The target is a bacterial TIGR04540 family protein.

Target sequence: MNILKNPTTVKLLAAQLILACDAYISMKISEKQFKDLIFHYASYHGTKLFSHNGINPTVINRIGKKRLELVNIMLQGFQYKL

Starting minibinder sequence: MLIEELVEAAKNIKSKKEAAEYLRREFLKYVKSLSGEKAWKAKLYEAKGQFTDDPEKILEIFDKAINQ

Predicted complex (target, then binder):
């Protein structure tokens, strides 16, 4: 699976989230691998993933409602990080 | 919750799409009855169920959520 860990743009990050969600749904990656990747994006690419009120609207528009729900569920465990 | 009750109810719904919608509604009710880590895990399974309209696949996912 060639999912980029360090996407350089918001558009590229959204593309990786699509790949990650679809891989998780098709059982190509584990729940742990999926969670770890989402936590990595939140930790190291937060300026691309988030806006002032949650997930960046550009990301939301690109990945869609179903994938957004998966991402939000994974992020619920991320709620405390320094 | 007994998965057999859900299987029986879904069998009485002729349309696979309507059966899937019924099962998704029941899945959401189950998720709302939970708290803490169990609720989080059940929400994950419930969200996976939205990627298919096959009632048998939704039942399989639901069963996993109950037996987590």
């Amino acid at each position: 699976m060639n999912i980029l860990k360090n996407p350089t743009t918001v558009k590229l990050l959204a593309a990786q989230l699509i790949l990650a969600c679809d891989a998780y749904i098709s059982m190509k990656i584990s729940e742990k691998q999926f969670k770890d990747l989402i936590f990595h994006y939140a930790s190291y690419h937060g300026t691309k993933l988030f806006s002032h009120n949650g997930i960046n609207p550009t990301v939301i528009n690109r990945i869609g409602k179903k994938r957004l729900e998966l991402v939000n569920i994974m992020l619920q465990g991320f709620q405390y990080k320094l | 919750m007994l998965i057999e009750e859900l299987v029986e109810a879904a069998k009485n719904i002729k349309s696979k799409k309507e059966a899937a919608e019924y099962l998704r509604r029941e899945f959401l009710k189950y998720v709302k009855s939970l708290s803490g880590e169990k609720a989080w895990k059940a929400k994950l399974y419930e969200a996976k169920g939205q990627f298919t309209d096959d009632p048998e696949k939704i039942l399989e996912i639901f069963d996993k959520a109950i037996n987590q």

All structures and binding effects described here come from computational prediction, and none has been measured.

## Mutant 1: Q68N

Q68N leaves predicted binding about level with the starting design, which remains the current lead. The swap shortens an amide side chain in the loop at the binder's C-terminus. Neither residue makes a lasting contact with the target, consistent with the neutral result.

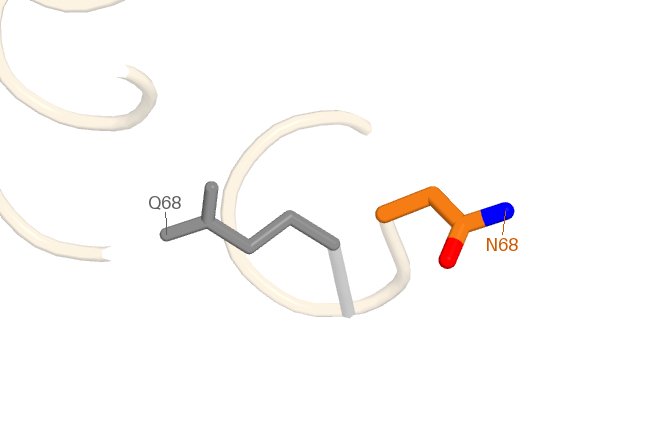
Q68N, with the old side chain in gray and the new one in orange; target residues, blue in the close-ups, are too distant to appear here. Here and below, any dashes link polar atoms that lie close in one sampled model; the description keeps to bonds found in a majority of the models.

## Mutant 2: K43T

The K43T mutant is predicted to bind worse. K43, in binder helix 3, rests against target I73, whereas the threonine version cannot be placed reliably on the target. A short, β-branched side chain may lack the reach of lysine's methylene groups, and it is also less favorable in a helix.

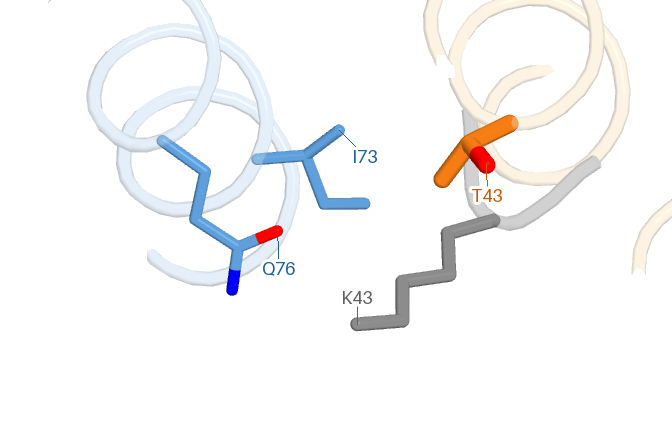
Binder swap K43T beside target I73 and Q76.

## Mutant 3: F51Y

With F51Y, the modelled interface deteriorates sharply. F51 of binder helix 3 nestles among target I25, K66, R67 and L70, and adding a single hydroxyl leaves the docking uncertain. These neighbors probably form a nonpolar pocket, partly from the aliphatic stems of the basic residues, with little tolerance for a polar group.

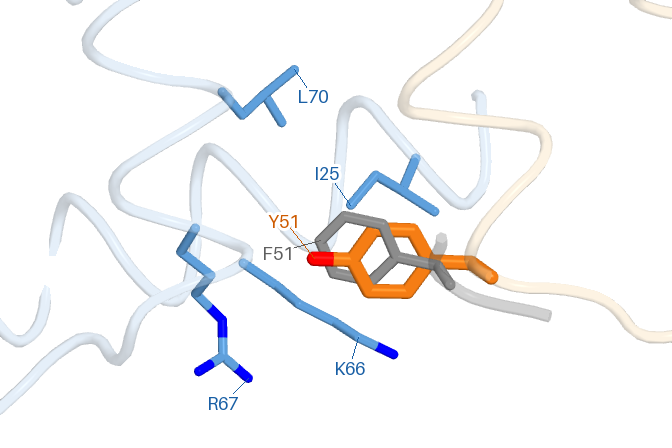
Binder swap F51Y among target I25, K66, R67 and L70.

## Mutant 4: F51N

F51N gives a far poorer predicted binder. Asparagine removes the ring that contacts target I25, K66, R67 and L70, and no dependable binding mode emerges. Together with the tyrosine result, this suggests that the site needs both bulk and a fully nonpolar side chain.

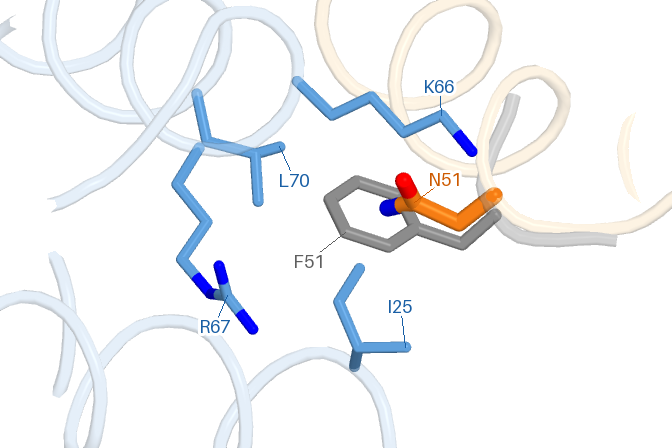
F51N laid onto the current lead's pose, with target I25, K66, R67 and L70.

## Mutant 5: K43V

K43V is far inferior to the current lead by the score. With valine replacing the lysine that meets target I73, the binder has no well-defined placement. Hydrophobicity alone is apparently insufficient here, since valine shares threonine's short reach and β-branching and fares badly too.

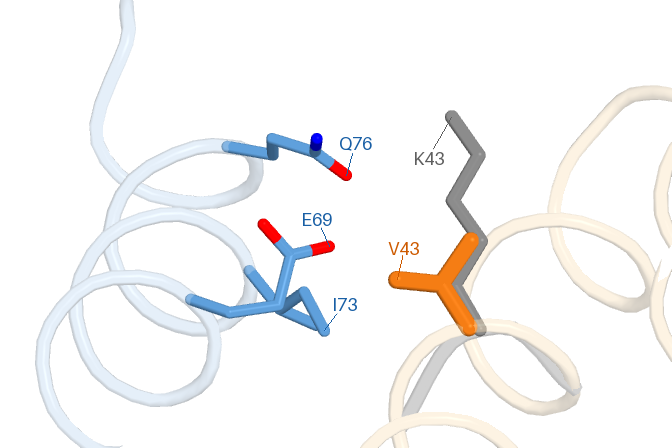
K43V superimposed on the current lead's pose, with target E69, I73 and Q76.

## Mutant 6: L44R

The L44R mutant is expected to be a much weaker binder. L44 sits in binder helix 3 against target Y24, E31, I73 and M74, and the arginine version yields no trustworthy complex. Although target E31 offers a possible charge partner, the patch is mostly nonpolar and probably cannot accommodate a long, charged side chain in place of compact leucine.

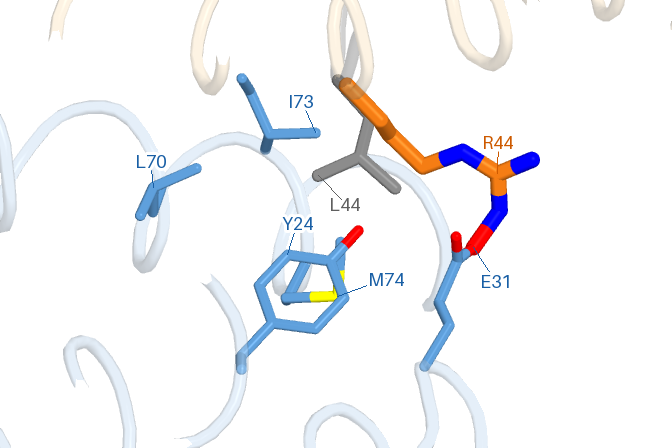
Binder swap L44R with target Y24, E31, L70, I73 and M74.

## Mutant 7: K41Q

K41Q makes the design a poorer predicted binder. K41, in binder helix 3, forms a salt bridge with target E31, and with glutamine the binding geometry becomes uncertain. Glutamine can donate hydrogen bonds but carries no charge, so loss of the ion pair is the likely cause.

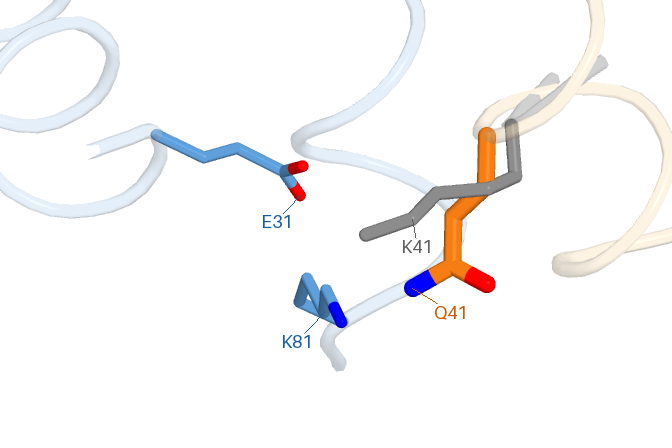
Binder swap K41Q near target E31 and K81.

## Mutant 8: A65G

The modelled interface improves with A65G, and this mutant becomes the current lead. Position 65 lies in binder helix 4 and has no persistent target contact with either residue. Elsewhere, binder Q50 exchanges a backbone hydrogen bond to target K66 for packing against that residue. A subtle repositioning may be involved, but the contacts do not clearly explain the gain, and glycine usually destabilizes helices.

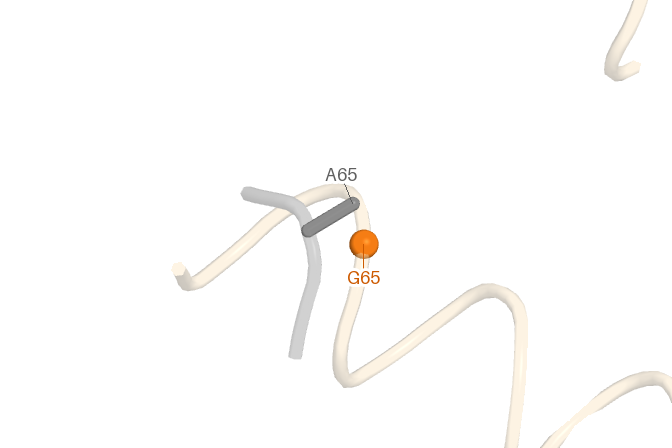
Binder swap A65G, with no target residue near enough to draw.

## Mutant 9: N12G

Added to the A65G lead, N12G is inferior by the score. Neither asparagine nor glycine at this site in binder helix 1 engages the target steadily, so the contacts offer no explanation. Extra backbone flexibility might weaken the binder's own fold.

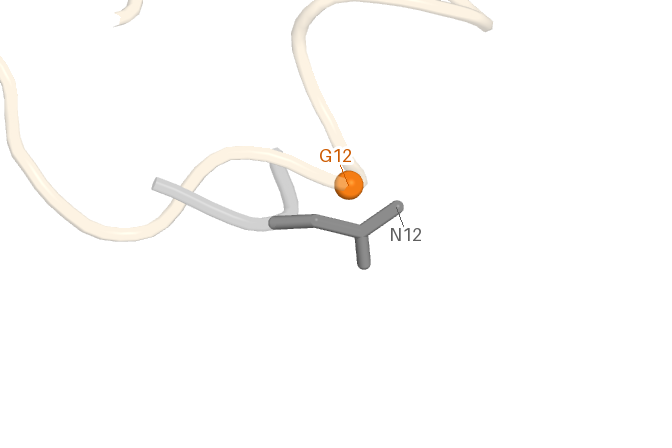
Binder swap N12G, with no target residue in drawing range.

## Mutant 10: A47R

A47R is predicted to bind far worse. In the current lead, the methyl group of A47 on binder helix 3 lies against target E69; with arginine, the binder finds no convincing orientation. Opposite charges might be expected to help, but the space probably suits only a small side chain.

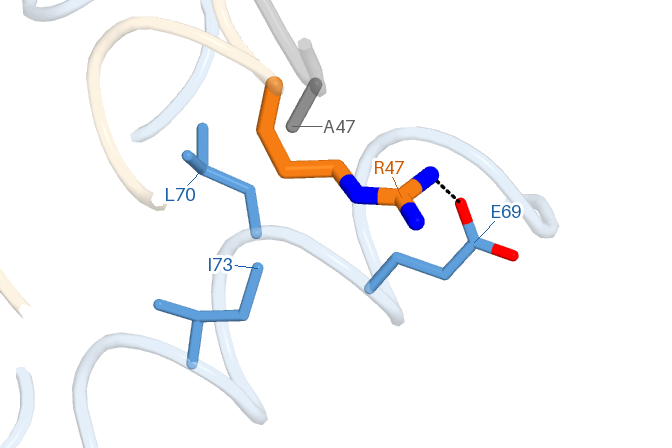
Binder swap A47R facing target E69, L70 and I73.

## Mutant 11: K38S

K38S yields a better predicted binder and joins A65G in the current lead. Although position 38 belongs to binder helix 3, neither lysine nor serine keeps up a contact with the target. The benefit is presumably indirect, perhaps through local charge or conformation, and no contact change accounts for it.

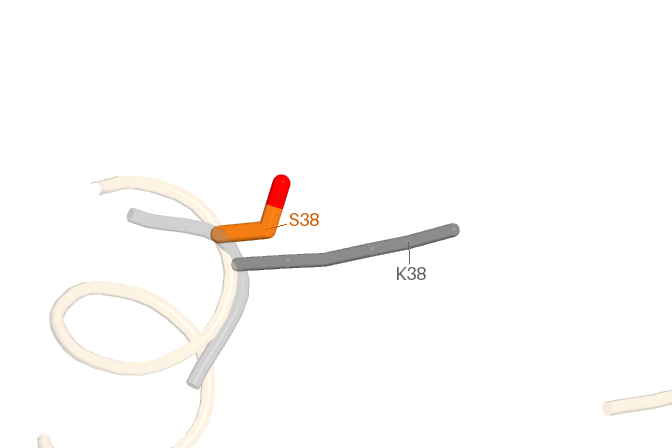
Binder swap K38S, with no target residue close enough to show.

## Mutant 12: V7K

The V7K mutant is expected to be a weaker binder than the K38S+A65G lead. Position 7, in binder helix 1, has no stable target contact before or after the swap. Replacing a nonpolar side chain with a charged one could disturb the binder's own packing, but the interface gives no clue.

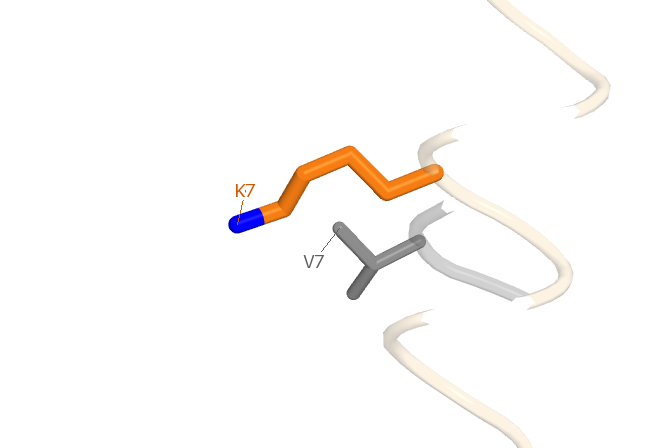
Binder swap V7K, with the target too distant to be drawn.

## Mutant 13: K41R

K41R is superior by the score and is carried forward, making the current lead K38S+K41R+A65G. Arginine preserves the salt bridge from binder helix 3 to target E31 without adding a new partner. Its guanidinium group may meet the carboxylate with better reach or hydrogen-bond geometry. The contrast with K41Q supports a need for positive charge here.

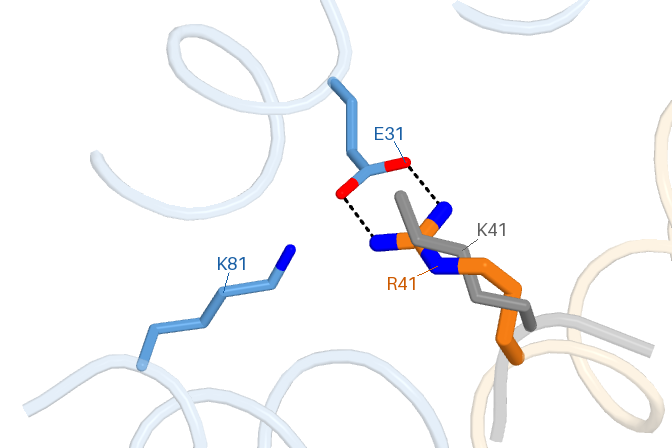
Binder swap K41R with target E31 and K81.

## Mutant 14: A47K

With A47K, the modelled interface deteriorates greatly. Alanine touches only target E69, whereas lysine also reaches target L70 and I73 and forms a salt bridge with E69. Binder L44 gains contact with target E31, and binder E46 no longer sits near the like charge of target E69.

Against these apparent gains, binder K48 loses its hydrogen bond to target Y24, and binder Q50 reverts from packing against target K66 to a backbone hydrogen bond. As with A47R, a long side chain probably strains a close fit, so added contacts need not mean better predicted binding.

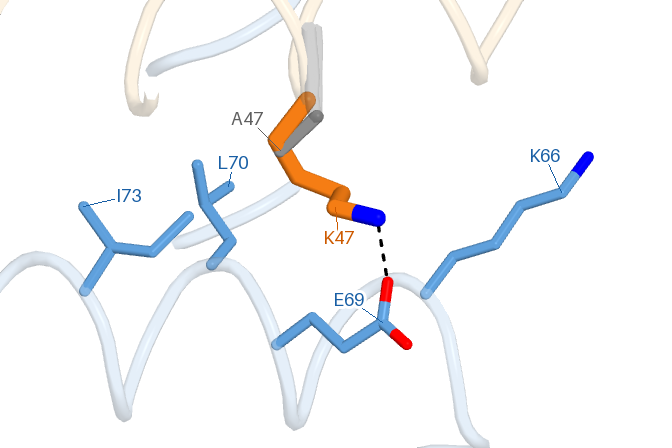
Binder swap A47K among target K66, E69, L70 and I73.

## Mutant 15: K48M

K48M is a much poorer predicted binder. K48 of binder helix 3 lies along target Y24 and I25 and hydrogen-bonds to Y24. Methionine retains only the packing against Y24, and the binder shifts on the target. Lysine seems to do two jobs, with its stem covering nonpolar surface while its polar tip helps fix the orientation.

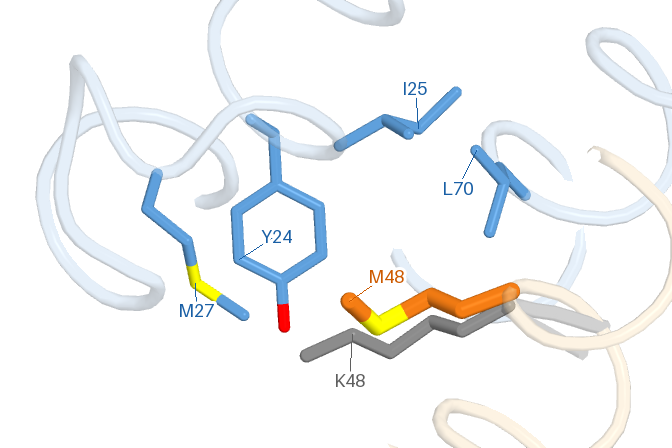
Binder swap K48M with target Y24, I25, M27 and L70.

## Mutant 16: L44M

By the score, L44M is far inferior to the current lead. Binder L44 now contacts target Y24, I73 and M74, and methionine leaves the arrangement of the complex unresolved. Since this nonpolar replacement fails as arginine does, the patch probably selects for leucine's branched shape as well as its hydrophobicity.

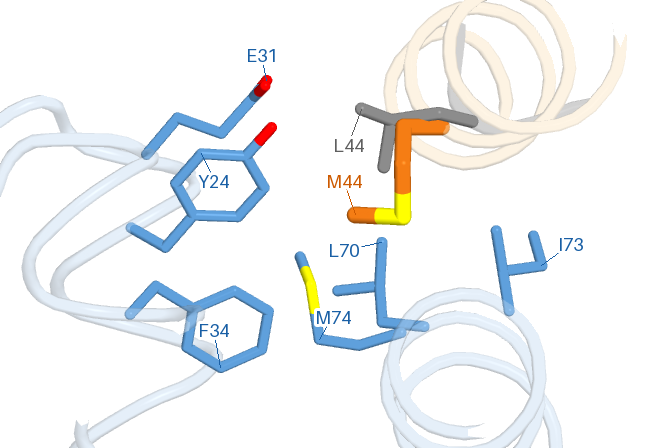
Binder swap L44M with target Y24, E31, F34, L70, I73 and M74.

## Mutant 17: K43A

K43A is predicted to bind much worse. Binder K43 only grazes target I73 in the current lead, yet the alanine mutant cannot be docked with any certainty. So slight a contact hardly explains the loss. Alanine favors helices, so β-branching cannot account for all three results at this position; lysine's length or charge is the more plausible common factor.

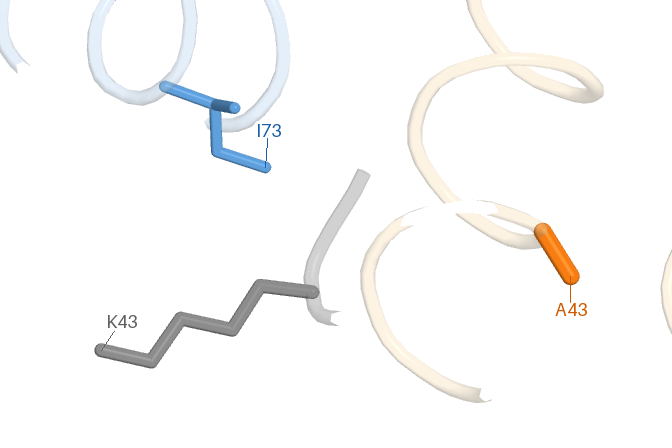
K43A overlaid on the current lead's pose, with target I73.

## Mutant 18: Q50N

Q50N is expected to give a weaker binder. At this site in binder helix 3, asparagine keeps both the packing against target K66 and the hydrogen bond to target E69. However, binder K48 loses its hydrogen bond to target Y24. The shorter amide may hold its partners only through a small adjustment that costs an interaction elsewhere.

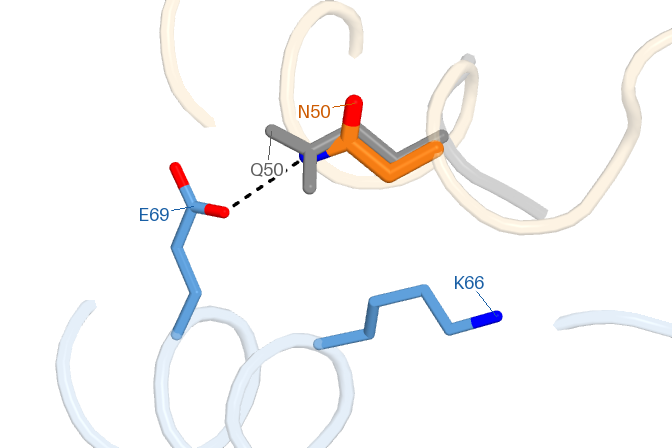
Binder swap Q50N beside target K66 and E69.

## Mutant 19: K48Q

The modelled interface deteriorates with K48Q. Glutamine preserves the hydrogen bond to target Y24 and the contacts with Y24 and I25, while binder A47 gains contact with target L70. The contacts therefore do not explain the decline, which may reflect the missing positive charge. The loss is smaller than with K48M, consistent with a polar tip doing part of lysine's job.

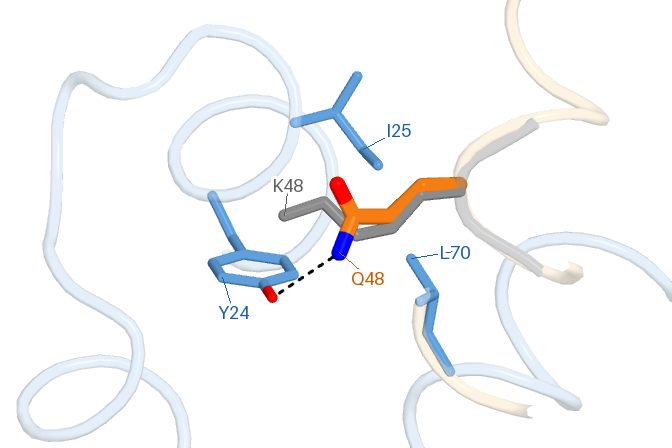
Binder swap K48Q with target Y24, I25 and L70.

## Final design and target preferences

The best design overall is K38S+K41R+A65G. It is predicted to bind far better than the starting design, and its interface is modelled with confidence.

Final sequence: MLIEELVEAAKNIKSKKEAAEYLRREFLKYVKSLSGESAWRAKLYEAKGQFTDDPEKILEIFDKGINQ

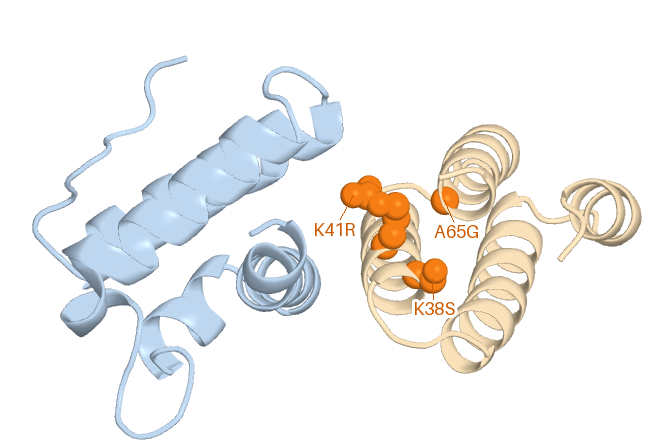
The final complex, with the target in pale blue, the binder in pale orange and the side chains changed by K38S+K41R+A65G as orange spheres.

The predictions favor a binder that presents one helix, here helix 3, to a largely nonpolar helical surface on the target. Binder position 44 prefers leucine against target Y24, I73 and M74, and position 51 prefers phenylalanine among target I25, K66, R67 and L70. Binder W40 covers target I73, M74 and G77 and hydrogen-bonds to the I73 backbone, although no mutant tests its importance.

Around this core, the favored binder residues are arginine at 41 for the salt bridge with target E31, lysine at 48 against target Y24 and I25, and glutamine at 50 against target K66 and E69. Position 47 does best as a small alanine, and position 43 as lysine despite its marginal contact. Binder S38 and G65 are also favored, for reasons the contacts leave open.

The predictions argue against long side chains at binder position 47, short ones at 43 or 50, loss of positive charge at 41 or 48, and polar groups at 51. In the nonpolar core, even the conservative swaps L44M and F51Y carry a large predicted cost.